The target is a CRM domain-containing protein from Spirochaetota, and the sequence used here may represent a single domain of it.

Target sequence: MNSSVRSFLKAQAHSLKPIVMVGKSGLEERVIAAMNEALGSHELVKVKFQAFKDEIRPLAEELAVKTKSELVSIIGFIATFYRESEEHLIHIPKDLLKKGE

Starting design, a 79-residue helical minibinder: SRRLRRAYRRYRRIFRRPPSFEQVVQLYNAFEAIHDVLMDMRKAAGGERGRRVEAWIEYLNEAENPREYLERLEEILAQ

Predicted starting complex, target first:
């Protein structure tokens, strides 16, 4: 993912609220399943870490791998993820794709 | 701290300009810079001071729009 596309996705996510929570049980199967459902329905998903606040980046990177998604940003205790779905809900401007190339 | 005030001034300057795609991107990058500073401050402080910085991070994350975020950040800086 090029930096222009990443910045676009970050901006699109700014007003979103987290709908997936990671608690003391970590990246349990329930969290992975909720993530996969949310990514399929919204393509951009914010995750709030309620625990592991010193380990957010490595856990977010693991979550991205497990859900086959892209880690877009980490702001405080909230990580943002992107995964294109068959619905194609997020429309990335073509000029941003061209700049990255 | 000096890093936090620098990040704040950058955010305030960007916020005051008319919105455009470039402005929205710059606004988001300023959010990221502010939170990078706050996360560093939290780790460095530890203890009571660290818990206070953690509360600031959560307070800022609860803001619903860039105007509310700016107001909350100014409140934190006044402390």

The site spans a target helix bearing S7, F8, K10, A11 and H14 and a largely hydrophobic stretch of strand and loop that includes S73, I75, G76, F77 and I78. The charged target residues K17, K48, K53 and D54 also contribute. The binder meets this surface mainly through helices 2 and 3. All structures and effects described here are computational predictions, and none rests on a binding measurement. Each mutant is compared with the template, the best design up to that point.

## H35F

The H35F mutation, in binder helix 2, is predicted to strengthen binding. Phenylalanine lies against target I75 and G76, just as histidine does, although binder M39 loses touch with target G76. A nonpolar ring probably suits this patch better, since it consists of an aliphatic side chain and the exposed backbone of a glycine. This mutant becomes the template.

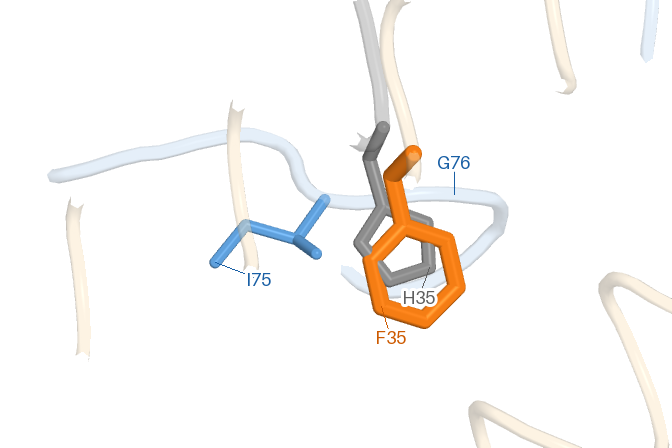
H35F is shown with the old side chain in gray, the new one in orange, and target I75 and G76 in blue. These views use one predicted model apiece and draw its polar contacts as dashes; the discussion ignores those that don't recur across predictions.

## V24T and N61H

Together, V24T in helix 2 and N61H in helix 3 are strongly favored by the calculation. Threonine sits against target A11, which valine only grazes. Histidine retains asparagine's hydrogen bond to the target F77 backbone and its contact with I78, gives up the bond to the I75 backbone, and adds packing against F77. Binder F31 and M39 now reach target I75 and G76, respectively, while binder I57 leaves G76. Closer packing at either mutated position could be responsible, and both mutations are carried forward.

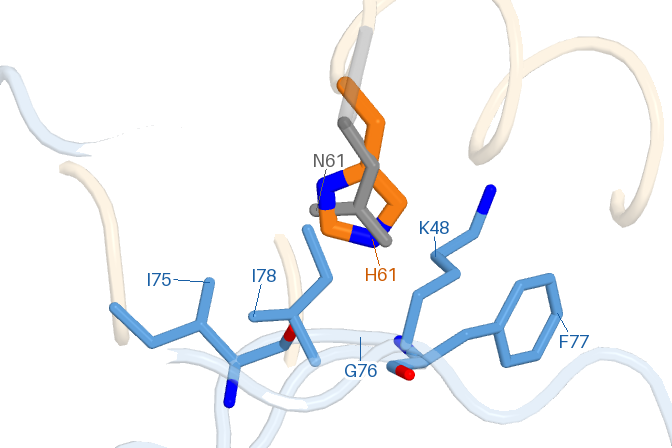
N61H is shown with target K48 and I75 through I78.

## R42M

R42M, in helix 2, is predicted to be tolerated, with essentially no change. Arginine forms a salt bridge with target D54 and leans on target F77, whereas methionine keeps only the F77 contact. A long nonpolar side chain apparently makes up for the missing charge pair. The template retains arginine.

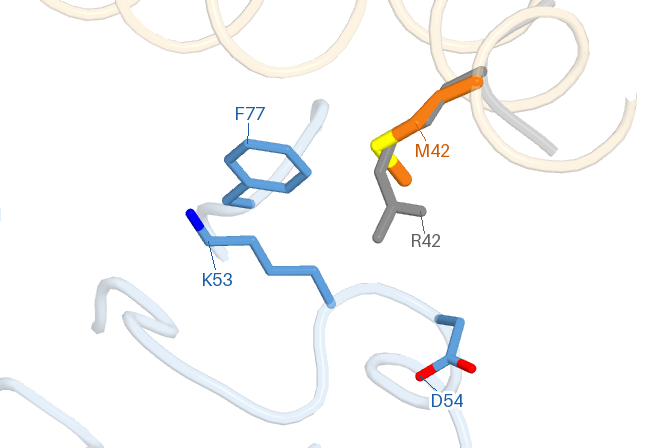
R42M is shown beside target K53, D54 and F77.

## R42D

At the same position, R42D is predicted to be highly damaging. Both the bridge to target D54 and the contact with F77 vanish, and no lasting interaction replaces them. Aspartate is probably too short to reach the ring, and it may be repelled by target D54.

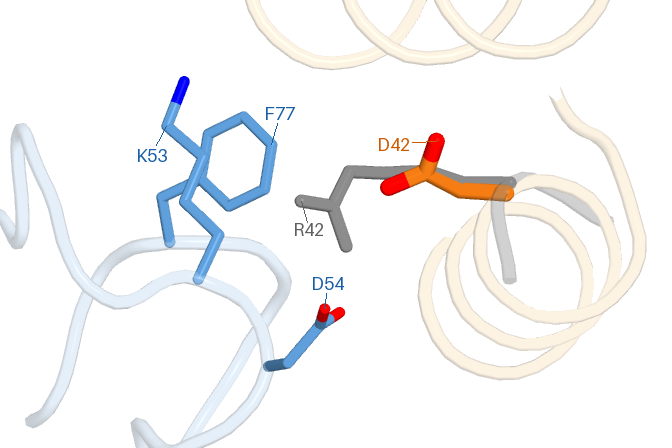
R42D appears with target K53, D54 and F77.

## I57F

The calculation strongly disfavors I57F, in helix 3. The ring keeps isoleucine's contact with target F77 and adds G76, while binder V25 and H61 pick up target S7 and I75, respectively. However, binder E54 no longer rests against target K53, and binder E58 loses both its salt bridge to K53 and its contact with F77. The extra bulk seems to displace neighbors that matter more than the contacts gained.

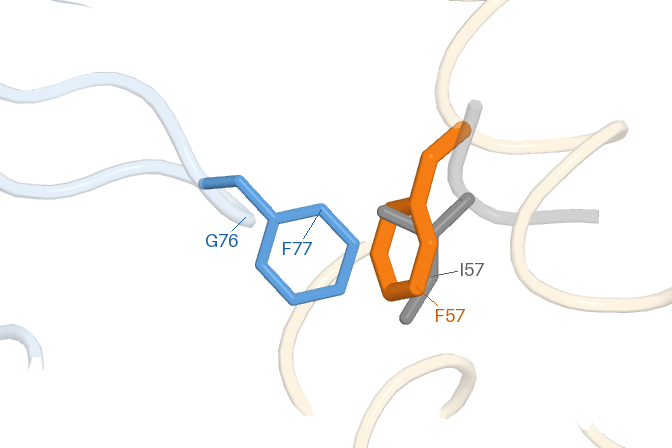
I57F is drawn next to target G76 and F77.

## M39L and I57W

Combining M39L in helix 2 with I57W in helix 3 is predicted to weaken binding severely. In the template, the methionine covers target G76 and F77 and the isoleucine abuts F77. The mutant cannot be placed reliably on the target, so its contacts are unknown. Crowding by tryptophan would agree with I57F, but the branched leucine may also contribute.

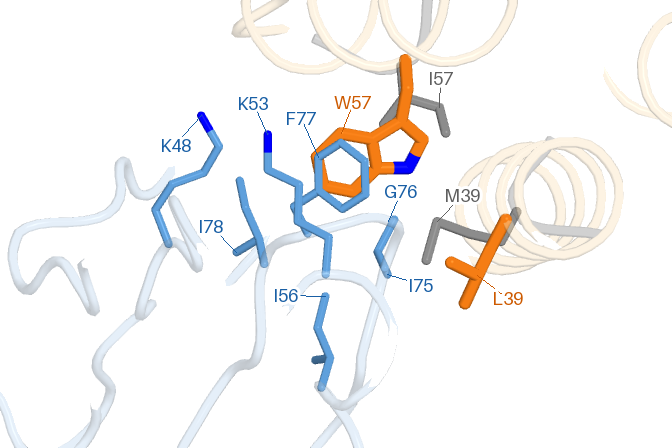
M39L and I57W are overlaid on the template's pose, near target residues including K53, I56, G76 and F77.

## R42Q

R42Q, in helix 2, is heavily disfavored by the calculation. Glutamine loses the salt bridge to target D54 and only brushes F77, and binder E54 stops packing against target K53. Although similar in size to methionine, glutamine ends in a neutral polar amide, so it likely offers neither arginine's charge nor methionine's hydrophobic surface.

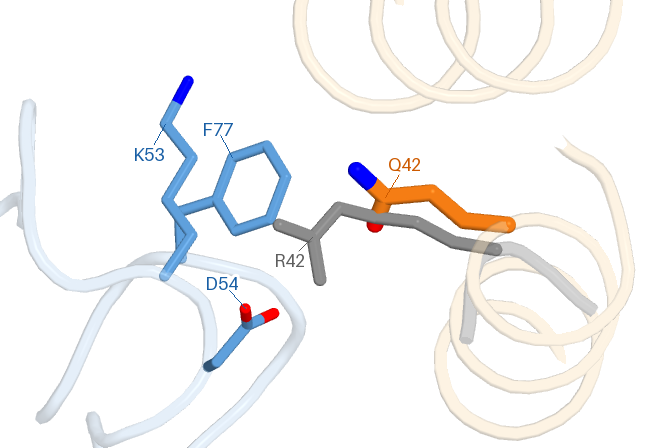
R42Q is shown with target K53, D54 and F77.

## M39S

The helix 2 mutation M39S is predicted to weaken binding. Methionine spans target G76 and F77, whereas serine has no persistent partner on the target. Binder R42 gains a hydrogen bond to the target K53 backbone, but this apparently does not compensate for the lost nonpolar cover over the loop.

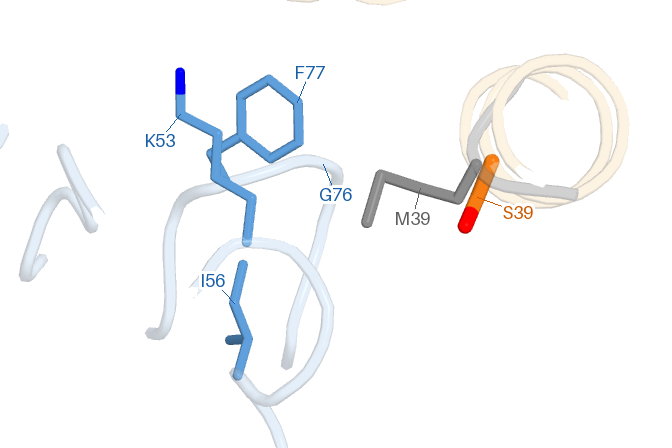
M39S appears alongside target K53, I56, G76 and F77.

## F31W

F31W, in helix 2, is predicted to be roughly neutral. Phenylalanine contacts target I75, while tryptophan lies against target H14 instead. The larger ring seems to trade one contact for another of similar value, and the template is unchanged.

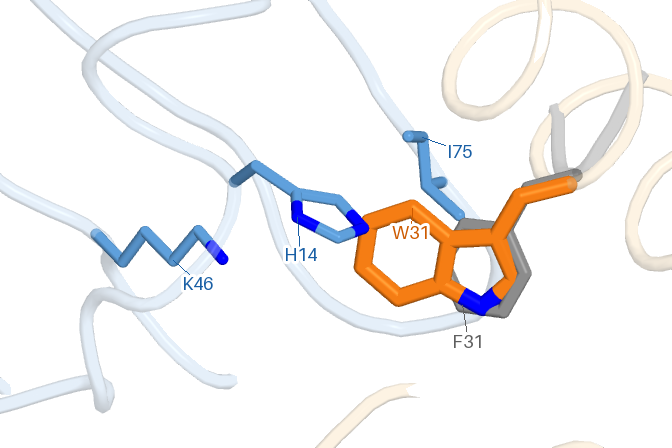
F31W is drawn with target H14, K46 and I75.

## F35W and R42V

The paired helix 2 mutations F35W and R42V are predicted to be very damaging. No dependable arrangement of the complex emerges. Tryptophan may be too large for phenylalanine's place over target I75 and G76, while valine lacks the charge and reach with which arginine engages target D54 and F77. The two effects cannot be separated.

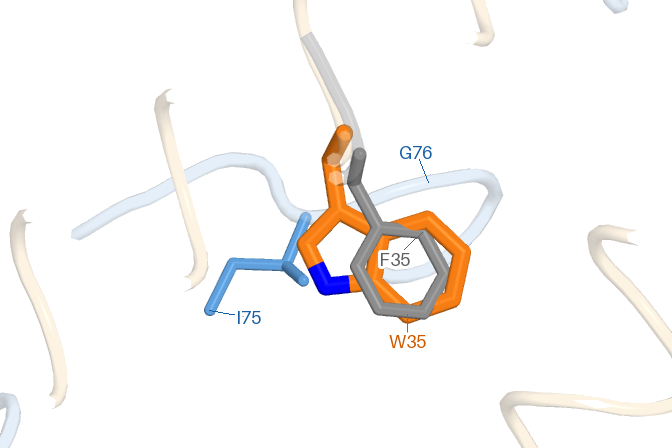
F35W is shown beside target I75 and G76.

## F31K

The calculation strongly favors F31K, in helix 2. Lysine makes only glancing contact with target I75, the phenylalanine's former partner. Elsewhere on the helix, binder T24, V25 and Y28 gain packing against target H14, S7 and S73, respectively. Lysine's own contacts do not explain the result, but a flexible side chain in place of a bulky ring may let the helix settle more closely. The mutant becomes the template, which now carries V24T, F31K, H35F and N61H.

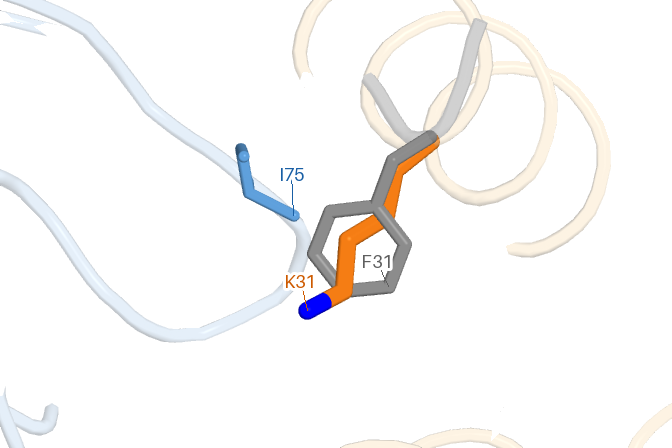
F31K is shown next to target I75.

## F35N and E58Y

F35N in helix 2, together with E58Y in helix 3, is predicted to weaken binding greatly. The position of the binder becomes uncertain, so only the template's contacts can be interpreted. Asparagine removes the ring covering target I75 and G76, and tyrosine removes a carboxylate that pairs with target K48 and K53. Either loss, or both, could be responsible.

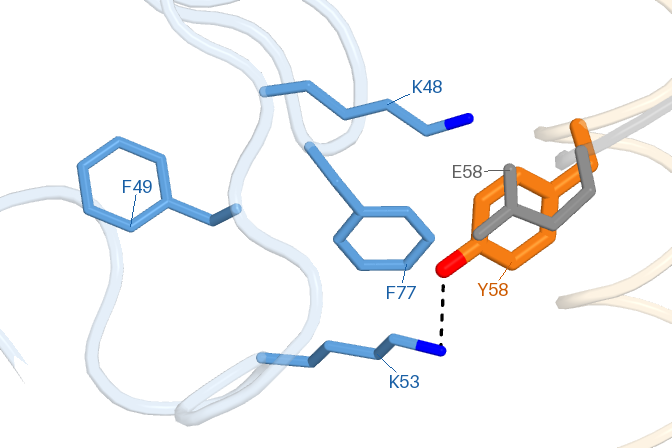
E58Y appears with target K48, F49, K53 and F77.

## E32F

In helix 2, E32F is predicted to be severely damaging. The template's glutamate forms a salt bridge with target K10 and rests against I75, whereas the mutant yields no trustworthy model of the complex. Phenylalanine could in principle contact an isoleucine but cannot balance the lysine's charge, which suggests that the ion pair matters, although ring bulk may also interfere.

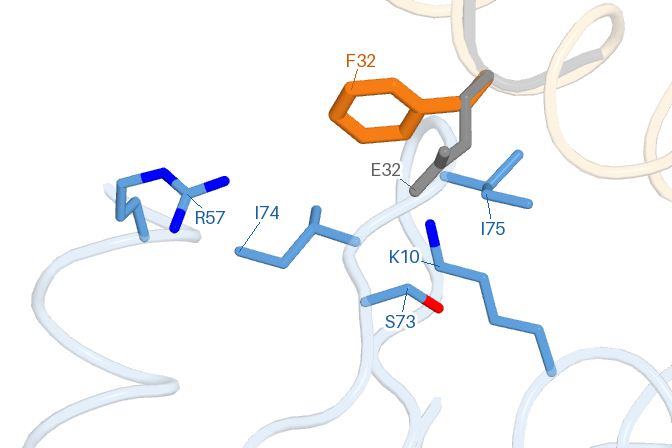
E32F is superimposed on the template's pose, with target K10, R57 and S73 through I75.

## H61Q

H61Q, in helix 3, is disfavored by the calculation. Glutamine preserves the hydrogen bond to the target F77 backbone and the packing against F77 and I78, but lacks histidine's contacts with I75 and G76. The hydrogen bond therefore seems to be only part of the contribution, with the fit of the compact ring also counting.

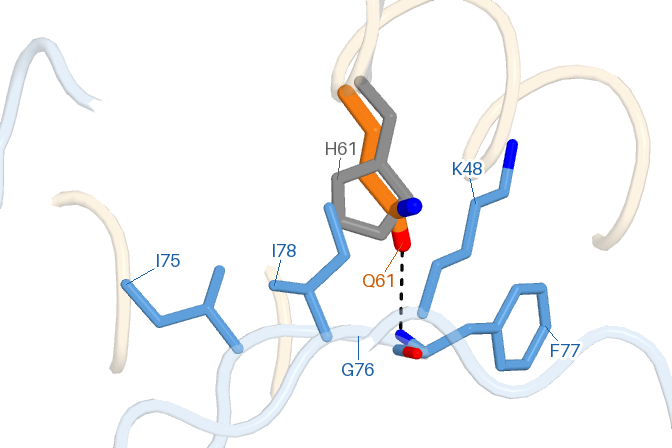
H61Q is drawn with target K48 and I75 through I78.

## R42M and R67E

R42M in helix 2, now accompanied by R67E in helix 4, is predicted to be tolerated without clear gain. Methionine again forfeits the bridge to target D54, but it touches both K53 and F77, and binder K43 comes into contact with target D54. Binder position 67 makes no sustained contact with the target as either residue. The result agrees with R42M alone, and neither mutation is retained.

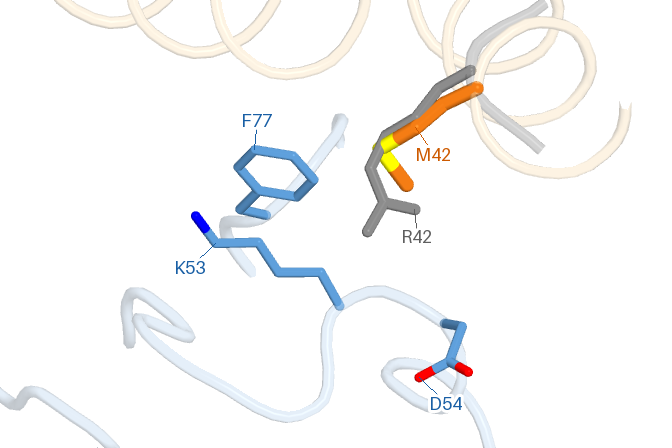
R42M is shown with target K53, D54 and F77.

## E54M

The helix 3 mutation E54M is predicted to weaken binding substantially. Methionine lies against target K53 and F77 as glutamate does, but it cannot form the salt bridge to K53, and binder R42 loses its contact with target F77. Because packing at the mutated position survives, the missing negative charge is the likely cause, perhaps compounded by the change at the arginine.

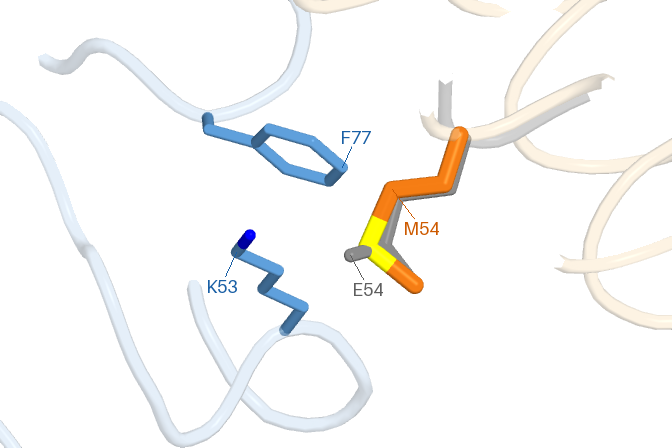
E54M appears beside target K53 and F77.

## H61W

H61W, in helix 3, is predicted to be damaging. Tryptophan keeps contact with target I75 and I78 and reaches K46, but loses histidine's packing against G76 and F77 and its hydrogen bond to the F77 backbone. Binder R42 gains a hydrogen bond to the target K53 backbone. The indole is probably too large to sit against the loop as histidine does.

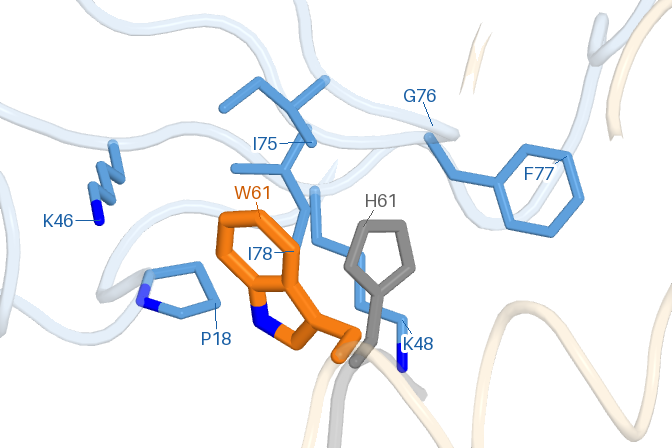
H61W is shown among target P18, K46, K48 and I75 through I78.

## Y28D

The calculation neither favors nor disfavors Y28D, in helix 2. Tyrosine contacts target K10, H14, S73 and I75 and hydrogen bonds to S73. Aspartate retains only K10 and H14, but forms a salt bridge with the first and a hydrogen bond with the second. Binder V25 and H61 also lose target S7 and I75, respectively. The new polar interactions appear to offset the lost packing, and the template keeps tyrosine.

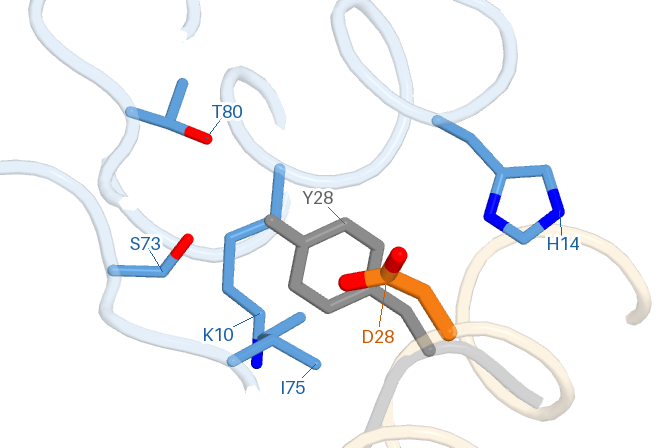
Y28D is drawn with target K10, H14, S73, I75 and T80.

## V25A and H61Y

The combination of V25A in helix 2 and H61Y in helix 3 is disfavored by the calculation. Alanine scarcely reaches valine's partner, target S7. Tyrosine hydrogen bonds to the backbone of target I75 and F77 and lies against K48 and I78, but lacks histidine's packing along I75, G76 and F77. Binder E58 also loses its bridge to target K53 and its contact with F77. An oversized ring would be consistent with H61W, although a cost from V25A cannot be excluded.

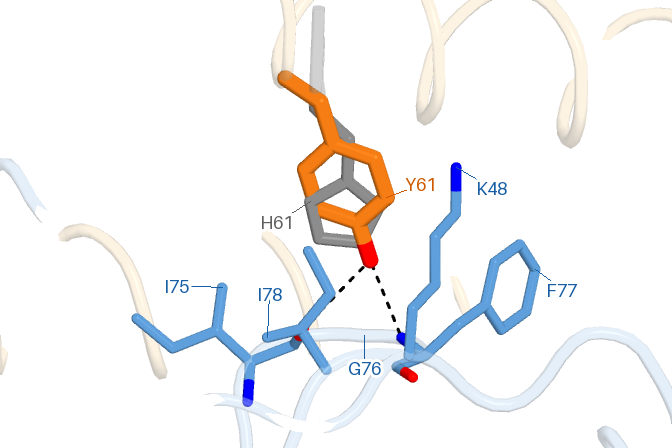
H61Y appears with target K48 and I75 through I78.

## The final design and the target's preferences

The best design is the template established with F31K. It combines V24T, F31K, H35F and N61H and is predicted to bind much more strongly than the starting design.

Final sequence: SRRLRRAYRRYRRIFRRPPSFEQTVQLYNAKEAIFDVLMDMRKAAGGERGRRVEAWIEYLHEAENPREYLERLEEILAQ

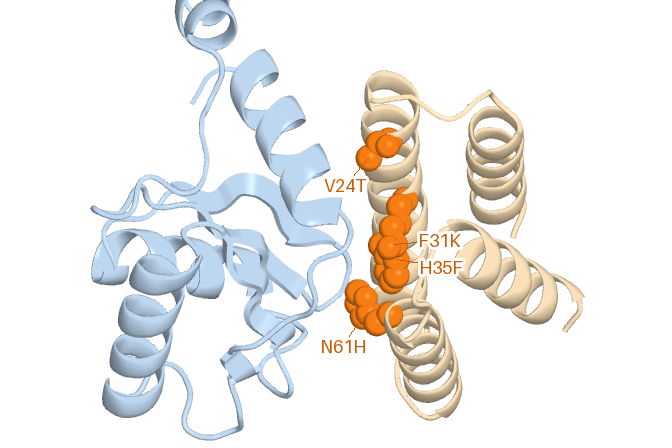
The final complex is shown with the target in pale blue, the binder in pale orange, and side chains that differ from the start as orange spheres.

The predictions favor closely fitted, mostly nonpolar cover over target I75 through I78. On the binder, this means phenylalanine at 35, methionine at 39, isoleucine at 57 and histidine at 61, where the ring combines packing with a backbone hydrogen bond. Around this center they favor acidic residues facing the target's lysines, with binder E32 pairing with target K10, binder E54 with target K53, and binder E58 with target K48 and K53. Single mutants support the first two pairings, whereas E58 is changed only in combination, and the bridge from binder E64 to target K17 is untested. Binder position 42 appears to need a long side chain that rests on target F77, either arginine or methionine.

Toward the target helix, the predictions accept tyrosine or aspartate at binder position 28 and prefer lysine to an aromatic ring at 31. Binder F21, T24, V25 and N29 complete this side of the interface, although their individual contributions are not isolated. The calculations argue against larger aromatic residues at binder positions 57 and 61, glutamine at 42 or 61, aspartate at 42, a small polar residue at 39, and hydrophobic replacements for the glutamates at 32 and 54.